# Designing a minibinder for an IclR family regulator

The target is an IclR family transcriptional regulator from Amycolatopsis, possibly a single domain of it.

Target sequence: MKADEDGSVRSVLRAFDLLALFTEHRRTWAVKDLTTASGLAKTTVLRLVATCEQRGLLWTRPDGRITVGPGMLRWAQLANTAWQLPEPVRQVLRELARECRETVNLYVRSTAVLVCVAQQEGPLAIRHVGRVGDELPLGFGAAGRVLDGAEGAAVSHGEPEPGASSVAAPVHDGDGRLLAALAITGPSSRFGPGEVAAFTEALAAASVRISQIGLATRAE

Starting binder sequence: MSKEELEKKKKKVEKKAGKAMQKGQDLLEQPMSEKVAKKIEKQMKELEEILKNEVLQKQEPQLYRLLLFVYYPLKRKLRRYRKRKRRQ

Co-folded model of the target and the binder:
């Protein structure tokens, strides 16, 4: 198996990128649509789908459309157990979302990717909806800049999605190591300078509380 | 916009995004040189244009996010190359 210059295995990355096209927003795909969206040759897509099916990660329905396979259930159960955050941390997130009236997310860094490990939706009908398991690249958005080493809180407009704004703050452990980014995200119209200042203060207080509790997960 | 017009725009942007994603990934695999750096700059501008597309943003959010996973590594690779050249 050949690796490129950065140590990545191209065919494995292509398989992961193909899998990433399957979401709650778009749960099934025809092969032709996968080919178009991935930009891969049809023969490559067919080979990757067949390979993923050999491990139960994809499944071809009777109508010929492809969906995530039942083998994914084992991965989901393992991840949910391994990344279950302490209830006191979840309570901090709920309280923060109530105070700010916006969605709150907690992101951890895995090499060059941010992964949402906890989320509490805000109460308003028009709100940001992030999901546990959502991935963002390092450096993207307020949370991505915090986890890339920005000093203190960061603000973004038009990120993590168009029309949204976010304020994020670092969460550290007792040794000062960066553990996570705590973010408040919502429609940009509710993120003027006054709101951003208030969210920044609320994030600082919540981050201290989370730091004192710790993020010990069962993955340790 | 009618459902038919939206579907046409959705398919068009899917094709642009898929092609741009593969071009960007090919560049990530190449060793840095001034020639590759210029190609990365050009590809980043193309990706920026596609990422601004509202149909992509609203109708294909996971594809939008996949493009970010090409764009940001290209940006980092270019930044690292430029920092190294200034030290010479």
């Amino acid at each position: 198996m050949k690796a490129d210059e950065d140590g990545s295995v191209r065919s494995v990355l292509r398989a992961f990128d193909l899998l990433a096209l399957f979401t709650e927003h778009r749960r099934t795909w025809a092969v032709k649509d996968l080919t178009t969206a991935s930009g891969l040759a049809k023969t490559t897509v067919l080979r990757l789908v067949a390979t993923c099916e050999q491990r139960g990660l994809l499944w071809t329905r009777p109508d010929g459309r492809i969906t995530v396979g039942p083998g994914m259930l084992r991965w989901a159960q393992l991840a949910n157990t391994a990344w279950q955050l302490p209830e006191p941390v979840r309570q901090v997130l709920r309280e923060l979302a109530r105070e700010c009236r916006e969605t709150v997310n907690l992101y951890v860094r895995s090499t060059a990717v941010l992964v949402c490990v906890a989320q509490q939706e805000g109460p308003l009908a028009i709100r940001h909806v992030g999901r546990v398991g959502d991935e963002l690249p390092l450096g993207f958005g307020a949370a991505g800049r915090v986890l890339d080493g920005a000093e203190g809180a960061a603000v973004s407009h038009g990120e993590p999605e168009p029309g949204a704004s976010s304020v994020a703050a670092p969460v550290h452990d007792g040794d000062g190591r960066l553990l996570a980014a705590l973010a408040i995200t919502g429609p940009s119209s509710r993120f003027g300078p006054g709101e951003v200042a208030a969210f920044t203060e609320a994030l600082a207080a919540a981050s201290v509380r989370i730091s004192q509790i710790g993020l010990a997960t069962r993955a340790e | 916009m009618s459902k038919e017009e939206l579907e046409k725009k959705k398919k068009k942007v899917e094709k642009k995004a898929g092609k741009a994603m593969q071009k960007g990934q090919d560049l990530l695999e190449q060793p840095m040189s001034e020639k590759v750096a210029k190609k990365i700059e050009k590809q980043m501008k193309e990706l920026e244009e596609i990422l601004k597309n509202e149909v992509l943003q609203k109708q294909e959010p996971q594809l939008y996010r996949l493009l970010l996973f090409v764009y940001y590594p290209l940006k980092r690779k270019l930044r690292r190359y430029r920092k190294r050249k200034r030290r010479q």

All structures and outcomes here are predictions, with no measured affinities behind them.

## Helix 4 and the surface around target P137

Problem 1. How does the binder fare with F to M at position 69, in helix 4?

Solution. The variant ranks about level with the start, which remains the running best. Methionine lies against target V113, E135, L136 and P137, as phenylalanine does, although binder L66 loses touch with target D17. This largely nonpolar patch apparently does not require an aromatic ring.

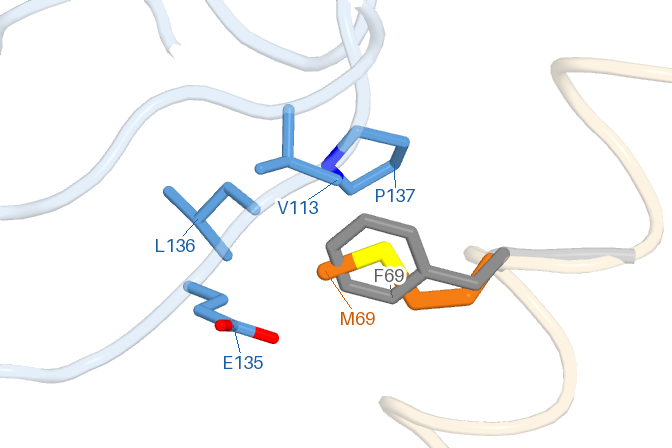
F to M at binder position 69, with the old side chain gray, the new one orange and target V113, E135, L136 and P137 blue. These views use one predicted model apiece and draw its polar contacts as dashes; the discussion ignores those that don't recur across predictions.

Problem 2. What follows from K to L at position 58, in helix 3, together with L to D at position 68, in helix 4?

Solution. The pair ranks far lower and is dropped. In the running best, binder K58 has no consistent partner, while L68 rests against target P137 and F140. The variant cannot be placed reliably on the target. A carboxylate facing those nonpolar rings is a likely cause, though neither mutation is tested alone.

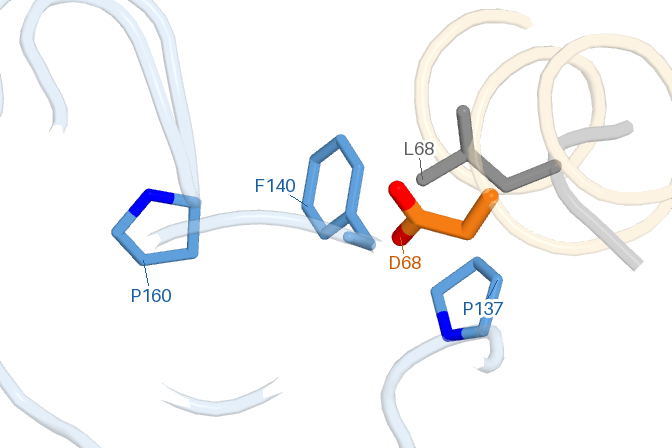
L to D at binder position 68, with target P137, F140 and P160.

## Helices 1 and 4 along the target's N-terminal region

Problem 3. How does E to M at position 14, in helix 1, fare alongside L to M at position 66, in helix 4?

Solution. This design ranks higher and becomes the running best. Binder E14 forms a salt bridge with target R26 but sits near the similarly charged D33, whereas M14 settles against target W29, T36 and A37. Binder M66 keeps the leucine's partners, target D17, A20 and L21. Elsewhere, binder Q62 and L63 draw back from target L21 and A37, respectively. Trading mixed electrostatics for nonpolar contact may explain the gain, but the credit belongs to the pair.

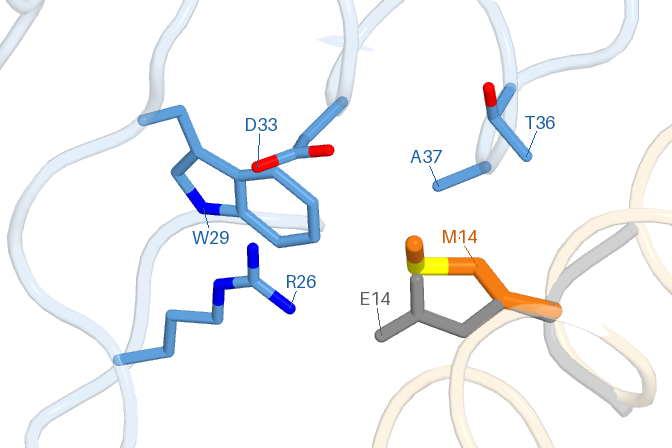
E to M at binder position 14, with target R26, W29, D33, T36 and A37.

Problem 4. What is the effect of Q to D at position 62, in helix 4?

Solution. It ranks lower, so glutamine stays. Binder Q62 hydrogen-bonds to the backbone of target A20 and touches T23. Aspartate bonds to T23 instead, and binder Q22 loses a hydrogen bond to target R10. The site may prefer glutamine's longer reach and its ability to donate a hydrogen bond.

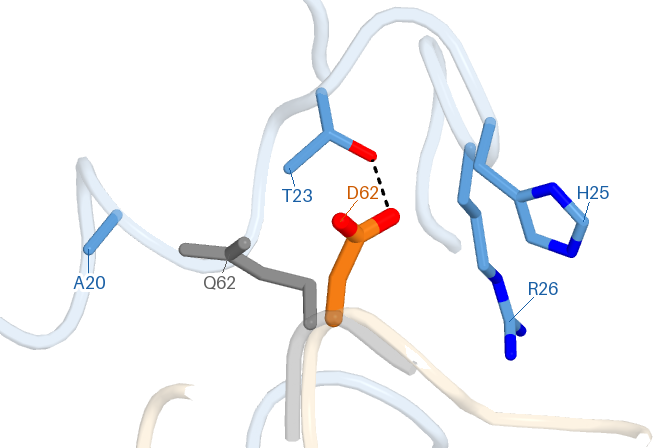
Q to D at binder position 62, with target A20, T23, H25 and R26.

Problem 5. What happens with G to L at position 18, in helix 1, plus Q to F at position 62?

Solution. The result ranks far lower, and neither mutation is kept. Binder G18 skims target residues T36 through G39, and Q62 bonds to the target backbone, but the variant has no dependable modelled placement. Leucine may crowd a close approach, and phenylalanine cannot replace the hydrogen bond. Either could be responsible.

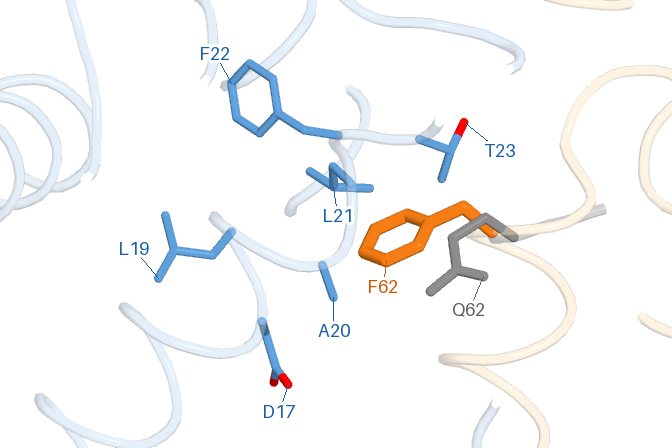
Q to F at binder position 62, overlaid on the earlier design's pose, with target D17, A20, L21 and T23.

Problem 6. Where does the design rank with E to P at position 29, in helix 1, and L to Q at position 63, in helix 4?

Solution. It ranks lower, leaving the running best unchanged. Proline touches target D4 and removes a repulsion with it, but gives up the salt bridge to R10. Binder L63 brushes target L21 and A37, while glutamine bonds to the A37 backbone. Binder M14 also loses target W29 and T36. These losses, or proline's tendency to disturb helices, may outweigh the new bond.

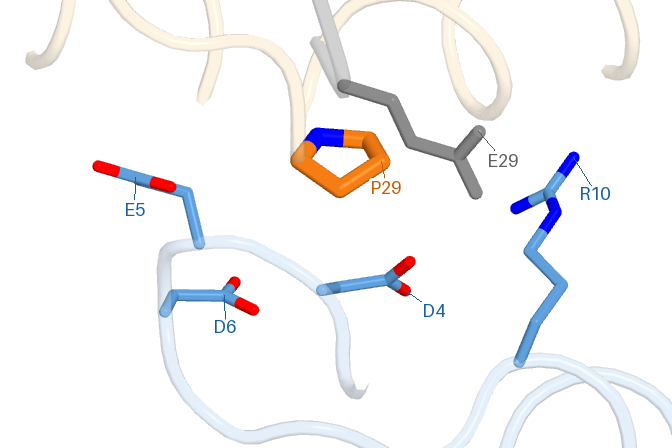
E to P at binder position 29, with target D4, E5, D6 and R10.

Problem 7. What does L to A at position 63 do by itself?

Solution. Alanine ranks far lower and is discarded. The leucine's light contact with target L21 and A37 disappears. In helix 1, binder M14 parts from target W29 and T36, and binder Q22 loses its bond to target R10. Leucine's nonpolar bulk may therefore help seat both helices, which would also fit round 6. A residue with little direct contact can still matter greatly.

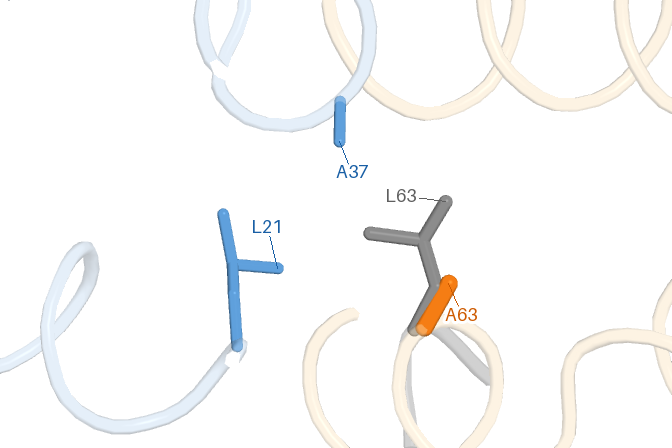
L to A at binder position 63, with target L21 and A37.

## The surfaces around target E135 and T36

Problem 8. How does F to Y at position 69 compare with the running best?

Solution. Tyrosine ranks lower and is not carried forward. It retains target V113, E135, L136 and P137 and adds a hydrogen bond to the E135 backbone. Binder L63 and R76 also gain contacts, with target A37 and L138 respectively. The contacts do not explain the decline.

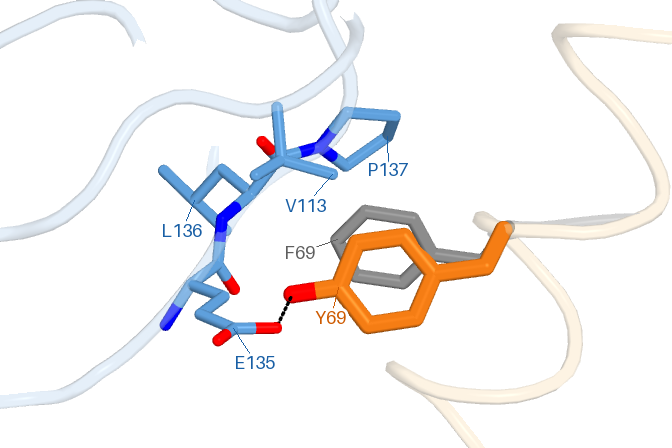
F to Y at binder position 69, with target V113, E135, L136 and P137.

Problem 9. What comes of K to Y at position 11, in helix 1?

Solution. Ranking higher, this variant takes over as the running best. Binder K11 sits near another positive charge, target K32, whereas tyrosine leans on target T36. Binder L63 also closes on target A37, and binder R76 touches target L138 and bonds to its backbone. Relief of repulsion and a broader contact surface plausibly both help.

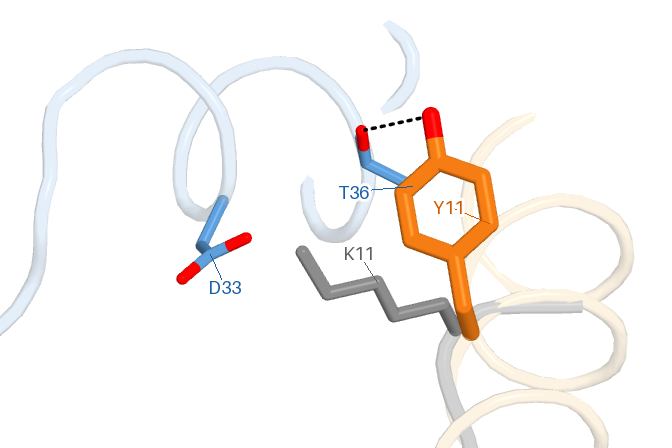
K to Y at binder position 11, with target D33 and T36.

Problem 10. What if M to E at position 14 accompanies Q to H at position 59, in helix 3?

Solution. The combination ranks lower and is set aside. Glutamate regains the salt bridge to target R26 but surrenders methionine's contacts with W29, D33, T36 and A37. Binder E60 meanwhile loses its own bridge to R26, and position 59 loses a backbone hydrogen bond to target H25. This agrees with round 3 in favoring methionine, though again a second mutation clouds the attribution.

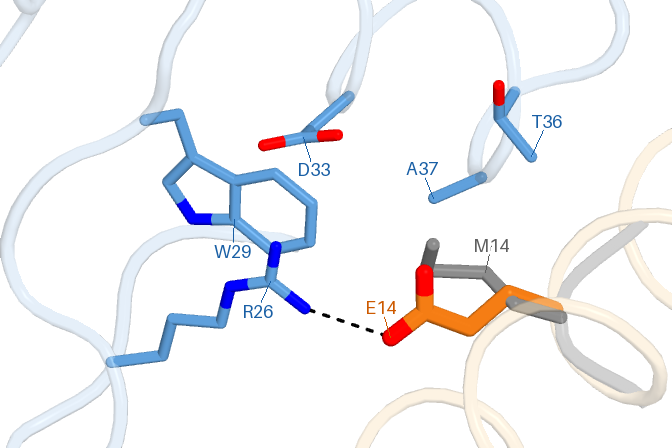
M to E at binder position 14, with target R26, W29, D33, T36 and A37.

Problem 11. How does Q to N at position 22, in helix 1, fare with F to M at position 69?

Solution. The rank is essentially unchanged, and the running best stands. Binder Q22 bonds to the backbone of target S38 and touches G39 and L40. The shorter asparagine bonds to target R14 and the G39 backbone instead. Binder M69 keeps target V113, L136 and P137 but not E135. Elsewhere, binder R65 gains contact while M21 and L63 lose some, so the changes may roughly cancel.

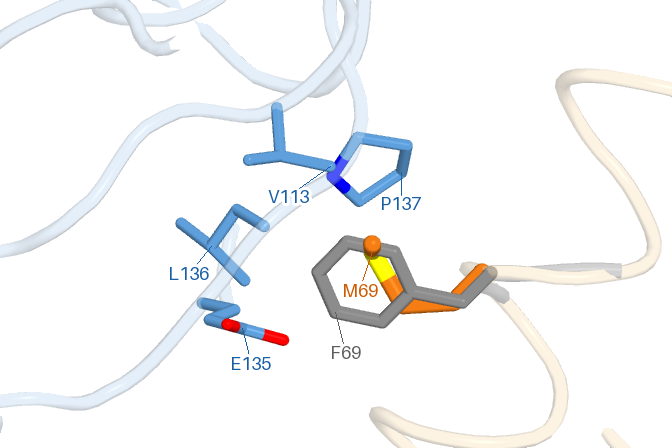
F to M at binder position 69, with target V113, E135, L136 and P137.

## The target stretch from E135 to F140

Problem 12. What results from L to W at position 68 combined with F to M at position 69?

Solution. Together they rank higher, and both enter the running best. Binder L68 touches target P137 and F140, while tryptophan concentrates on F140. Binder M69 covers the same patch as phenylalanine, and binder Y64 now reaches target P162. Since methionine makes little difference in round 1, aromatic contact with F140 is a reasonable explanation, but tryptophan is not tested alone and may depend on its flexible neighbor.

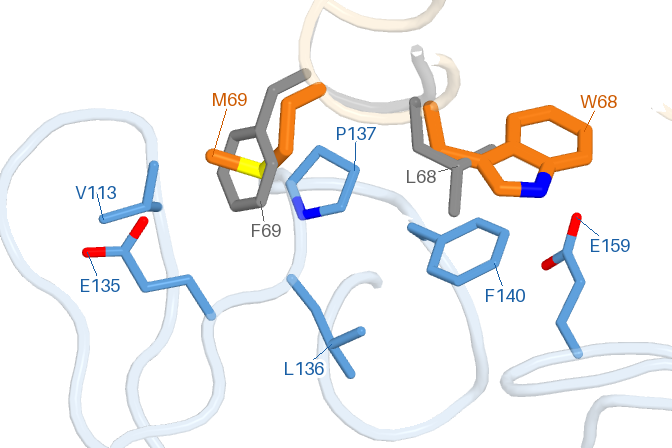
L to W at binder position 68 and F to M at position 69, with target V113, L136, P137 and F140.

Problem 13. What happens with Q to R at position 25, in helix 1, and M to H at position 69?

Solution. The variant ranks about the same, so neither mutation is adopted. Binder Q25 only grazes target R10 and D17, while arginine forms a salt bridge with D17. Histidine bonds to the backbone of target E135 and keeps L136 and P137, but loses V113. Binder M14 and Q22 also shed contacts, perhaps offsetting the new polar interactions.

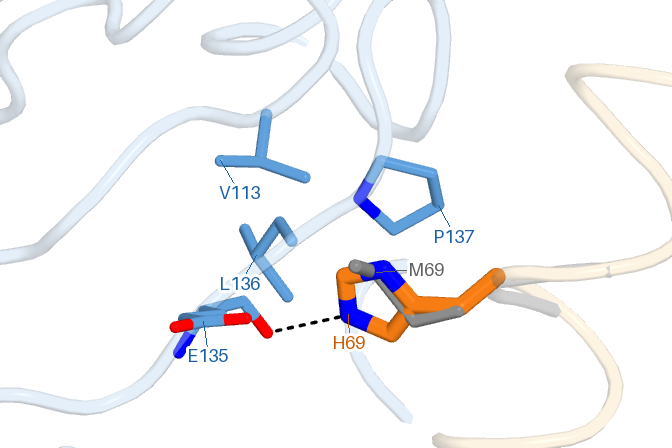
M to H at binder position 69, with target V113, E135, L136 and P137.

## Polar side chains of helices 1 and 4

Problem 14. How does the binder respond to Q to E at position 62 and R to Q at position 76, both in helix 4?

Solution. It ranks lower, and the running best is retained. Binder E62 still touches target T23 but lacks the amide that bonds to the A20 backbone. Binder Q76 loses arginine's contact with target L138 and its salt bridge to D148. Binder Y72 also shifts its hydrogen bond from target E159 to the G39 backbone. Each mutation removes a polar link, so either may be costly.

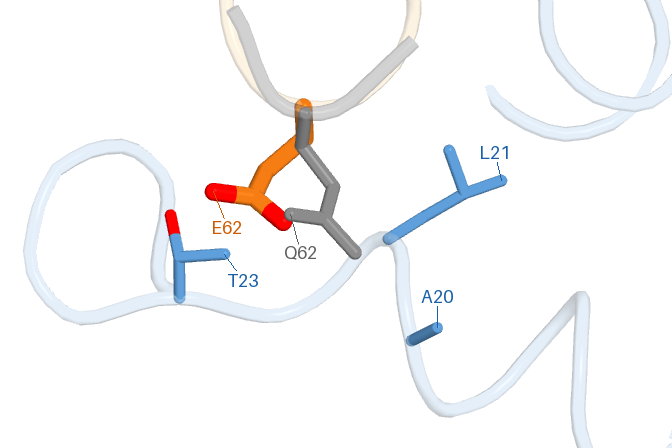
Q to E at binder position 62, with target A20, L21 and T23.

Problem 15. What about R to Q at position 65 with R to E at position 76, also in helix 4?

Solution. This pair ranks far lower and is dropped. Binder R65 hardly meets target E135, while glutamine bonds to its backbone. Binder E76, however, loses target L138 and D148, and binder Y64 leaves target P162. Placing a negative charge near D148 could explain a steeper fall than in round 14, although removing R65's positive charge near acidic target residues may contribute.

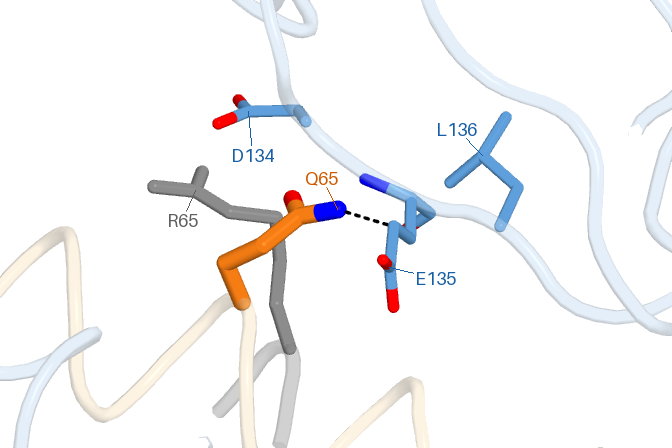
R to Q at binder position 65, with target D134, E135 and L136.

Problem 16. Where does Q to N at position 22 rank when paired with Q to E at position 62?

Solution. It ranks lower than the running best, so both glutamines stay. Binder N22 bonds to the backbone of target G39 but gives up R10, S38 and L40. Binder E62 touches target T23 and H25 without bonding to A20. Binder L63 loses target L21 and A37, though binder Q25 gains a bond to target D17. Rounds 4, 11 and 14 make position 62 the likelier cause, without proving it.

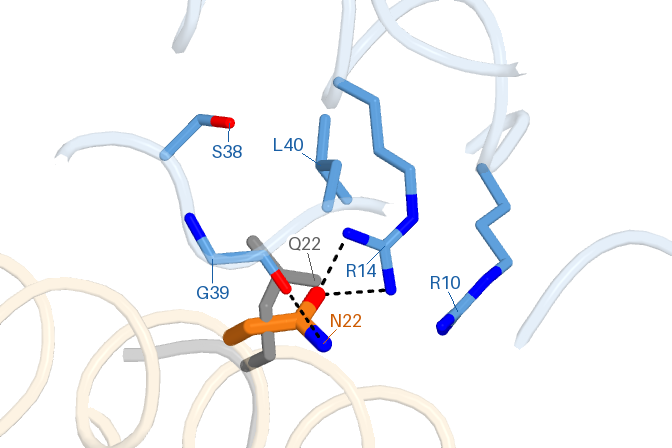
Q to N at binder position 22, with target R10, R14, S38, G39 and L40.

## The whole interface

The overall best is the design from round 12, which ranks far higher than the start and has a confidently predicted interface. It carries K to Y at position 11, E to M at position 14, L to M at position 66, L to W at position 68 and F to M at position 69.

Final binder sequence: MSKEELEKKKYKVMKKAGKAMQKGQDLLEQPMSEKVAKKIEKQMKELEEILKNEVLQKQEPQLYRMLWMVYYPLKRKLRRYRKRKRRQ

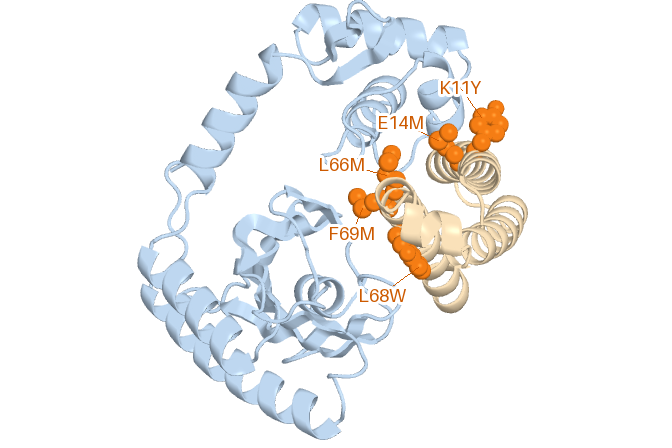
The final complex, with the target pale blue, the binder pale orange and side chains that differ from the start as orange spheres.

On binder helix 1, the predictions favor uncharged, sizable side chains at positions 11 and 14, facing the surface around target T36. On helix 4, they favor leucine at 63 and a nonpolar residue at 66 beside target L21, and tryptophan at 68 against target F140, accompanied by methionine at 69. Position 69 is fairly tolerant, although tyrosine ranks lower there.

Around these contacts, the favored designs keep binder Q62 bonded to the backbone of target A20, binder R76 paired with target D148, and binder D26 and E29 paired with target R10. The predictions disfavor shrinking position 63 or placing an acid at 62. On the less certain evidence of paired mutations, they also disfavor acids at 14, 68 and 76, bulk at 18 and proline at 29.